# An antibody Fv against a DUF4258 domain-containing protein

Target, from Desulfurococcaceae: MKIRYTLHALERIHQRGIAKELVEECIRNPDRDEKLEYAHRCIKKLNDMVLIVIYRKDNDSIMILTAFKSTKSINIYRIAAFTY

Starting Fv: VH: QVQLTESGPGLVAPSQSLSITCTVSGFSLTSSSVHWVRQPPGKGLEWLVVISKSGIKLYNSALKSRLSISKDNSKSQVFLKMNSLQTDDTAMYYCAREDEDDYWGQGTTLTVSS VL: DIELTQSPATLSVTPGDSVSLSCRASQSVFNYLHWYQQKSHESPRLLIKYASQSVSGIPSRFSGSGSGTDFTLSINSVETEDFGMYFCQQSSFEQYTFGGGTKLEIK

Predicted starting complex, target first:
Amino acid sequence: MKIRYTLHALERIHQRGIAKELVEECIRNPDRDEKLEYAHRCIKKLNDMVLIVIYRKDNDSIMILTAFKSTKSINIYRIAAFTY
Amino acid sequence: QVQLTESGPGLVAPSQSLSITCTVSGFSLTSSSVHWVRQPPGKGLEWLVVISKSGIKLYNSALKSRLSISKDNSKSQVFLKMNSLQTDDTAMYYCAREDEDDYWGQGTTLTVSS
Amino acid sequence: DIELTQSPATLSVTPGDSVSLSCRASQSVFNYLHWYQQKSHESPRLLIKYASQSVSGIPSRFSGSGSGTDFTLSINSVETEDFGMYFCQQSSFEQYTFGGGTKLEIK
């Protein structure tokens, strides 16, 4: 499994203080992993928050598009659409 | 209106260092990433490096040991340095903005010759 | 590193012909593949972004297709101003890469 980051993803995780190691842990051991129309959504619970990682997959290649944290775990399926 | 303008020394001796500046106008360096790309005479394009809006730097791995990039947001300037120049570093050097729209400078020529 | 291989290296055509230029990636770049035109003594100009998306100010005779590893730039009815170099470029990860280029020349 090759995990790659776009420049946009690096910008987002840097600005949001999210470590690459945490993003990659979400990819490897998600609490929930959902296929979207053009991407995948990986979700990992962190205390009273969730980490959400948006990524694309082609065979063994994983490309991280963005990652963010949210406190609205009840409404996890109502997260706004992402621009890639 | 968006503009990027490269300025550099033109002619440099082998083993010396290159310093070139990209001066931008019509946008902020805090809102867009700027790339450096070079093109040897009669050859293709070679990506060198990017500095992102927040200061993240990504380098061409083959050249990373010789390259550095920095910027001054308040002066609207991006700086490229390349050490240990050789004759095969002779090329046109471009800066370009990565965004929805395509903007490239006109380029500046570097000749590495004794 | 992701290598981009463009073919053919040179394509000789008559104005009015329709042509296709190929770009092949050594591993998947998804749709993070862009096409540039470079005319003699000019800076490169973006033609197609994200494999198939149009760019403002670019004639509609330019179109792109493909995803993953195989990409095509199509030019419907080549015009005299279209002759020059064409490069593909990928932005799918931490190191950007250009292809070697295809020269489009008058037959």
């Amino acid at each position: 499994m090759k995990i790659r980051y776009t420049l946009h993803a690096l910008e987002r995780i840097h600005q949001r203080g999210i470590a690459k190691e945490l993003v990659e842990e979400c990819i490897r051991n998600p609490d929930r992993d959902e296929k979207l129309e053009y991407a995948h959504r990986c979700i990992k619970k962190l205390n009273d928050m969730v980490l959400i990682v948006i990524y694309r997959k082609d065979n063994d290649s994983i490309m991280i598009l963005t990652a963010f944290k949210s406190t609205k775990s009840i409404n996890i399926y109502r997260i706004a659409a992402f621009t890639y | 209106q968006v503009q990027l303008t490269e300025s550099g020394p033109g002619l440099v001796a082998p083993s010396q260092s290159l310093s070139i500046t990209c001066t931008v106008s019509g946008f902020s360096l805090t809102s867009s990433s700027v790339h450096w790309v070079r093109q040897p005479p009669g050859k293709g394009l070679e990506w060198l490096v990017v500095i992102s809006k927040s200061g993240i730097k990504l380098y061409n791995s083959a050249l990373k040991s010789r390259l550095s990039i920095s910027k001054d947001n308040s002066k609207s300037q991006v700086f490229l340095k390349m050490n240990s120049l050789q004759t095969d570093d002779t090329a046109m050097y471009y800066c370009a903005r990565e965004d929805e729209d395509d903007y490239w400078g006109q380029g500046t020529t570097l000749t590495v010759s004794s | 590193d992701i290598e981009l291989t463009q073919s053919p290296a040179t394509l000789s055509v008559t104005p009015g012909d329709s042509v296709s230029l190929s770009c092949r990636a050594s591993q998947s770049v998804f749709n993070y593949l862009h096409w540039y035109q470079q005319k003699s003594h000019e800076s490169p100009r973006l033609l197609i972004k994200y494999a198939s998306q149009s760019v403002s100010g670019i004639p509609s005779r330019f179109s792109g297709s493909g995803s993953g590893t195989d990409f095509t730039l199509s030019i419907n009815s080549v015009e005299t101003e279209d002759f020059g170099m064409y490069f593909c470029q990928q932005s799918s990860f931490e190191q950007y890469t250009f292809g070697g280029g295809t020269k489009l020349e008058i037959k």

The site comprised a helical patch around Leu7, Leu10 and Glu11, and a strand surface including Arg4, Arg56, Asp58 and Met63. CDR-H2 covered the helix, while CDR-L1 and CDR-L3 met the strands. Binder residues carry H: (heavy chain) or L: (light chain), target residues have no prefix, and numbering is sequential along each chain.

All structures were computed, and every effect on binding was judged from a predicted interface rather than measured. Each variant was made from, and compared with, the best design so far, called the reference.

## CDR-L3 beside Arg4

L:F93R was predicted to impair binding. In CDR-L3, L:Phe93 had rested against Arg4. Arginine formed salt bridges with Asp58 and Asp60 but brought a positive charge close to Arg4. The pose shifted and L:Ser28 lost Asp58, so repulsion and displacement may have outweighed the new pairings.

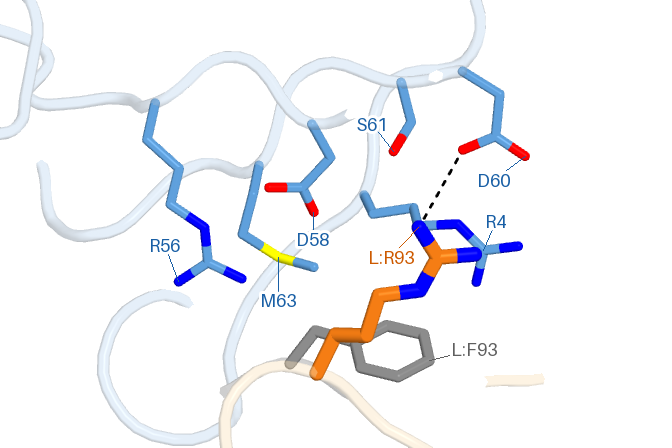
L:F93R near Arg4, Asp58 and Asp60, with the old binder laid onto the new pose, the old side chain gray, the new one orange and target residues blue. Here and below, any dashes link polar atoms that lie close in one sampled model; only those that persist from model to model count as bonds in the text.

## CDR-H2 on the helix

With H:S52N, predicted affinity was much lower. H:Ser52 had touched Leu7 and hydrogen-bonded to Glu11, whereas asparagine kept only Leu7. The longer amide probably could not reproduce the geometry of the short hydroxyl.

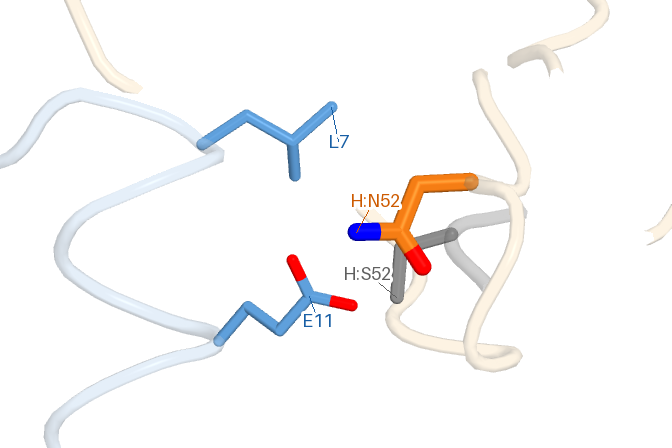
H:S52N with Leu7 and Glu11.

H:L58I was expected to give a stronger binder. Leucine had lain against Leu7 and Leu10, yet isoleucine only grazed them, while L:Ile2 gained contact with Arg4. The contacts do not clearly explain the improvement. This variant became the reference.

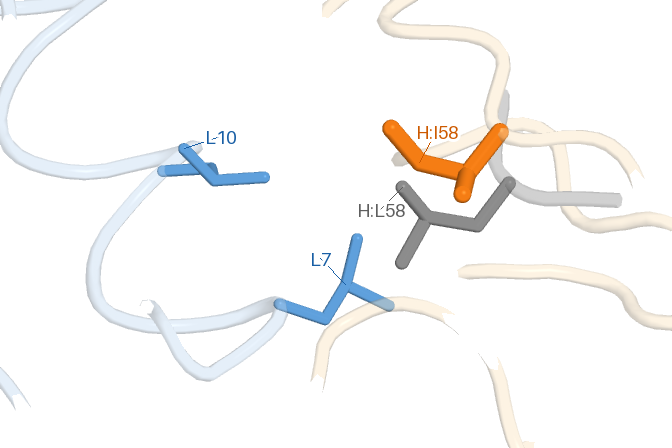
H:L58I with Leu7 and Leu10.

## The light chain across the strands

The predicted effect of L:Q27F with L:S92Y was strongly negative. Previously, L:Gln27 in CDR-L1 had hydrogen-bonded to Arg4, and L:Ser92 in CDR-L3 had brushed Arg4, Tyr5, Thr6 and Met63. The variant could not be placed reliably on the target, so any explanation is tentative. Phenylalanine cannot make the glutamine's bond, and tyrosine may have been too bulky.

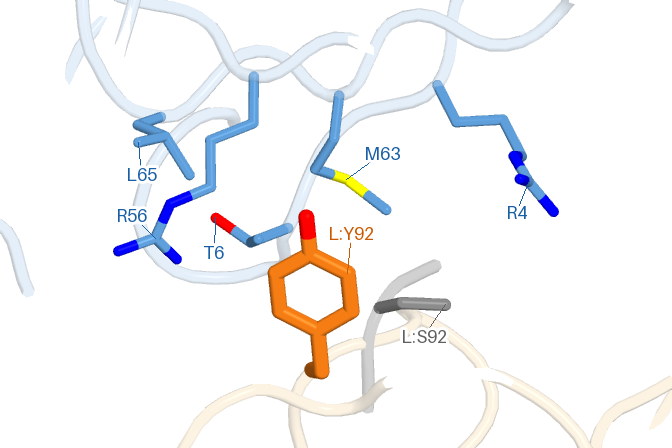
L:S92Y with Arg4, Thr6 and Met63.

For L:N31Q in CDR-L1, predicted affinity was lower. Glutamine preserved the hydrogen bond to Arg56 and reached Tyr84, but L:Ile2 and L:Gln27 lost their contacts with Arg4. The extra methylene may have nudged the light chain out of position.

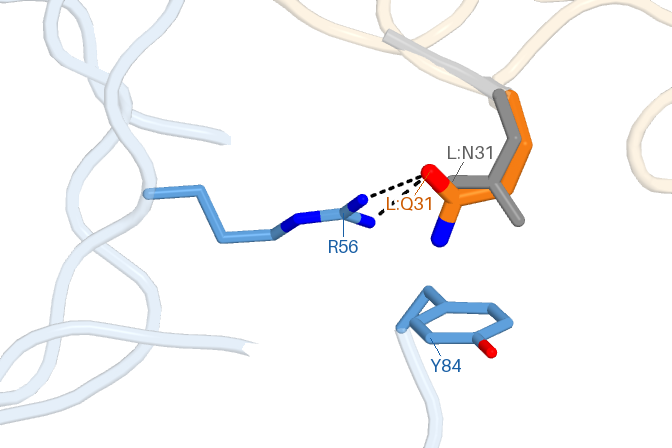
L:N31Q with Arg56 and Tyr84.

Combining L:Y32Q and L:F93W was expected to yield a weaker binder. Glutamine kept the tyrosine's contact with Met63 and added Thr6, while tryptophan extended beyond Arg4 to Lys2. However, the hydrogen bonds from the L:Ser28 backbone to Arg4 and from L:Asn31 to Arg56 disappeared. These losses may have mattered more than the added surface, though neither mutation was tested alone.

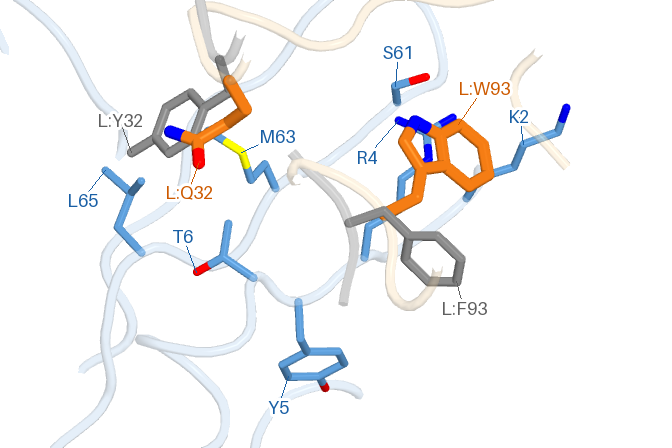
L:Y32Q and L:F93W with Lys2, Arg4, Thr6 and Met63.

## Around Leu7 and Leu10

H:I58R together with L:Y96V was predicted to impair binding severely. Arginine replaced light contact with Leu7 and Leu10 by a positive charge near Lys20. In CDR-L3, valine lost the tyrosine's slight contact with Leu7. Either repulsion or poorer coverage of the leucines could have been responsible.

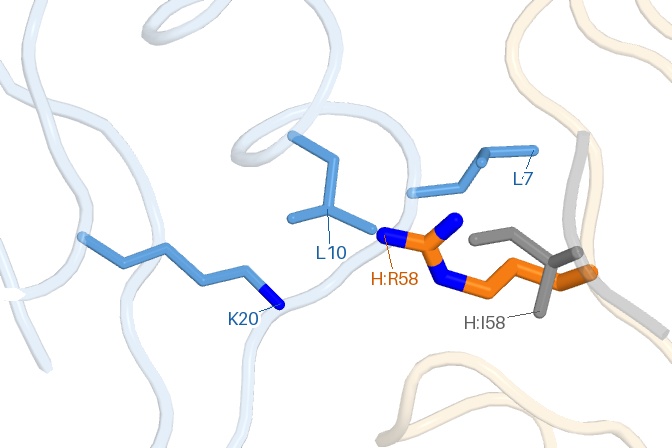
H:I58R with Leu7, Leu10 and Lys20.

## Between Arg4 and Met63

For L:S28T with L:F93M, the predicted effect was positive. Threonine retained the serine's backbone hydrogen bond to Arg4 and its hydrogen bond to Asp58. Methionine, like phenylalanine, lay against Arg4, although L:Ile2 lost that contact. A branched threonine might steady the loop, and a flexible, uncharged methionine might fit better, but the contacts did not single out either. Both mutations joined H:L58I in the reference.

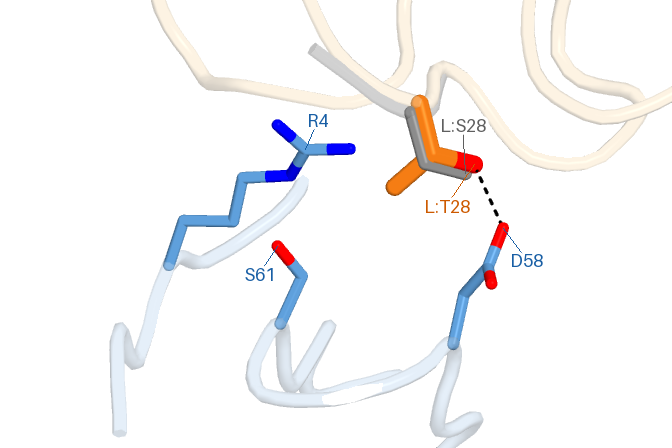
L:S28T with Arg4, Asp58 and Ser61.

Predicted affinity was far lower after H:K53R and L:Y32I. In CDR-H2, arginine touched Glu11 as lysine had. Isoleucine kept Met63 but lost the tyrosine's contact with Thr6, and L:Gln27 and L:Thr28 no longer hydrogen-bonded to Arg4. The damage appeared to lie in CDR-L1, although the pair was not separated.

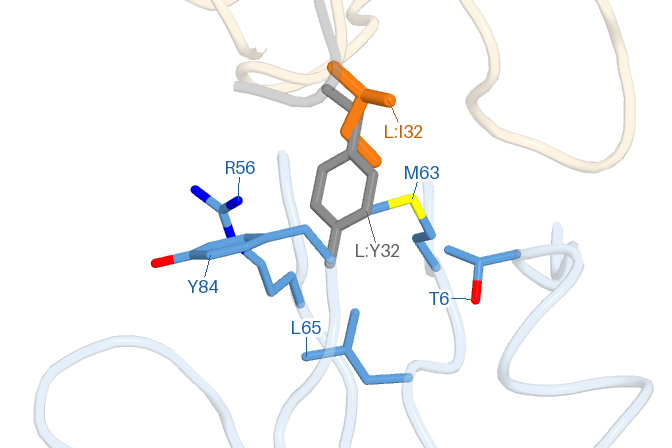
L:Y32I with Thr6 and Met63.

L:S92M was expected to make a much weaker binder. Where serine had only skimmed the target, methionine pressed against Arg4 and Met63, and the L:Thr28 backbone bond to Arg4 was lost. As with the earlier tyrosine, a large side chain here probably crowded the interface.

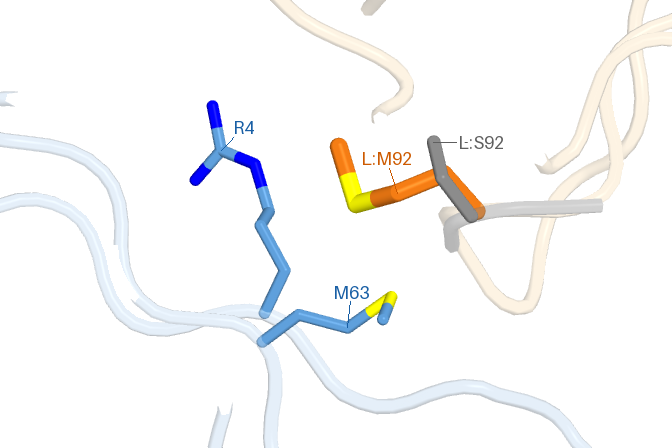
L:S92M with Arg4 and Met63.

The pair H:K53S and L:F30V had a strongly negative predicted effect. Serine hydrogen-bonded to Glu11, which lysine had simply touched. In CDR-L1, however, L:Phe30 had spanned Arg56, Lys57, Asp58 and Met63, and valine reached only Met63. L:Gln27 and L:Met93 also lost Arg4. Removing the broad ring was a plausible cause, though not an isolated one.

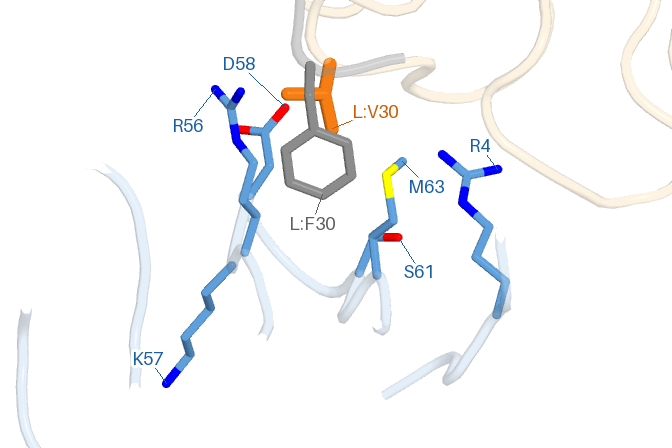
L:F30V with Arg56, Lys57, Asp58 and Met63.

## CDR-L2 and the start of CDR-L1

L:Y50F left predicted affinity essentially unchanged. Neither ring made persistent contact with the target from this CDR-L2 position, so the hydroxyl seemed dispensable. The reference kept tyrosine.

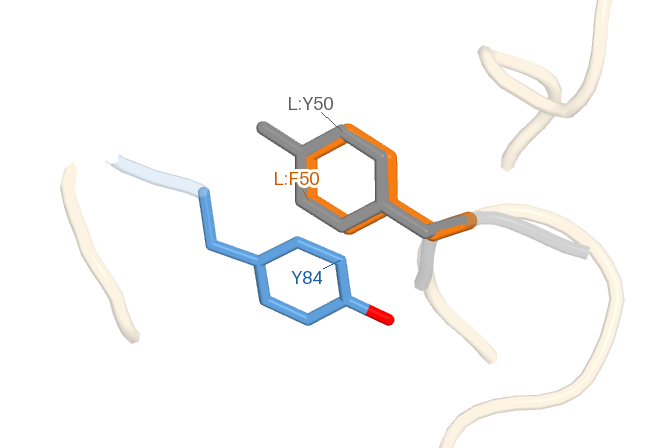
L:Y50F with Tyr84.

The predicted effect of L:Q27E was about neutral. A hydrogen bond to Arg4 became a salt bridge, whose benefit may have been offset by the cost of stripping water from the charges. Glutamine was retained.

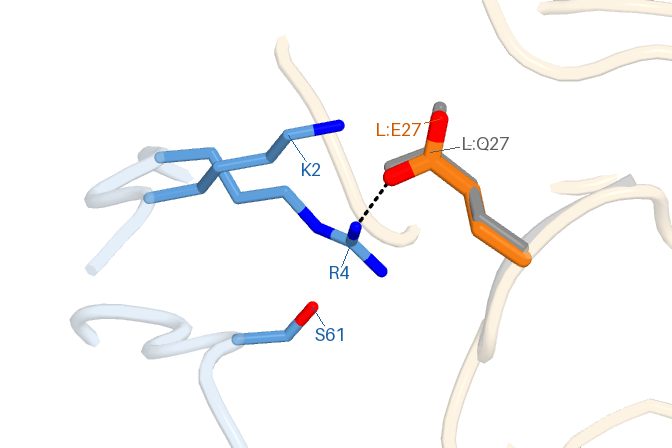
L:Q27E with Lys2, Arg4 and Ser61.

## Contacts on both helix and strands

H:S54G with L:F30K was predicted to impair binding greatly. In CDR-H2, glycine kept the backbone hydrogen bond to Glu11 but lost the one from the serine hydroxyl. Lysine still touched Asp58 and Met63 but put a positive charge beside Arg56, and L:Gln27, L:Thr28 and L:Asn31 lost hydrogen bonds to Arg4, Asp58 and Arg56, respectively. Both mutations may have contributed.

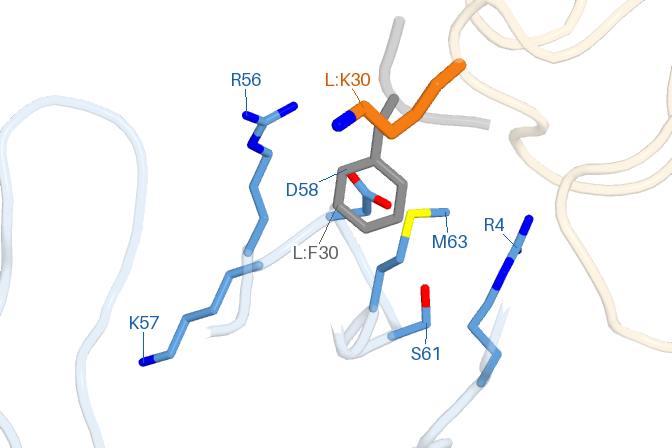
L:F30K with Arg4, Arg56, Asp58 and Met63.

The variant carrying H:H35K and L:Y32D was expected to be a far weaker binder. In CDR-H1, histidine had grazed Leu7, whereas lysine made no lasting contact. Aspartate kept Met63 but lost Thr6. Charges probably suited these largely nonpolar surroundings poorly, although their separate effects were unknown.

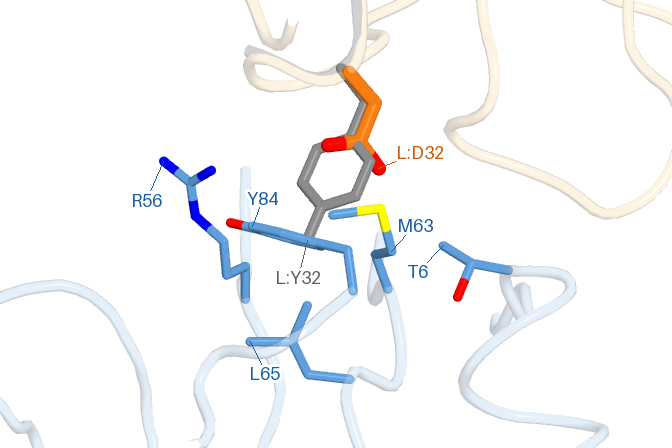
L:Y32D with Thr6 and Met63.

## What the predictions favor

The best design carried H:L58I, L:S28T and L:F93M. Its interface was modelled with confidence, and its predicted affinity was much higher than that of the starting Fv.

Final Fv: VH: QVQLTESGPGLVAPSQSLSITCTVSGFSLTSSSVHWVRQPPGKGLEWLVVISKSGIKIYNSALKSRLSISKDNSKSQVFLKMNSLQTDDTAMYYCAREDEDDYWGQGTTLTVSS VL: DIELTQSPATLSVTPGDSVSLSCRASQTVFNYLHWYQQKSHESPRLLIKYASQSVSGIPSRFSGSGSGTDFTLSINSVETEDFGMYFCQQSSMEQYTFGGGTKLEIK

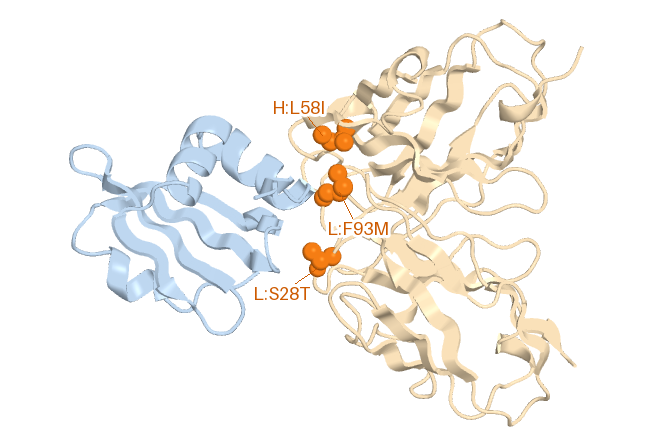
The final complex, with the target pale blue, the binder pale orange and side chains that differ from the start as orange spheres.

On the helix, the predictions favored small hydroxyl side chains at H:52 and H:54 to bond with Glu11, and isoleucine at H:58 beside the leucines. H:Val50 and H:Ile56 supplied nonpolar cover for Leu7 and Leu10, and L:Glu94 paired its backbone with Tyr5, though none of these was varied.

On the strands, they favored a CDR-L1 hydrogen-bond network: glutamine or glutamate at L:27 for Arg4, threonine or serine at L:28 for Arg4 and Asp58, and asparagine at L:31 for Arg56. Position L:92 was best left small, and L:93 uncharged, with methionine in the best design. Aromatic rings at L:30 and L:32 appeared to suit the surface around Met63, although they were only replaced in paired mutations.

The predictions argued against positive charges beside Arg4, Lys20 or Arg56, and against extra bulk that disturbed existing hydrogen bonds. Preserving those bonds generally seemed to matter more than adding contacts.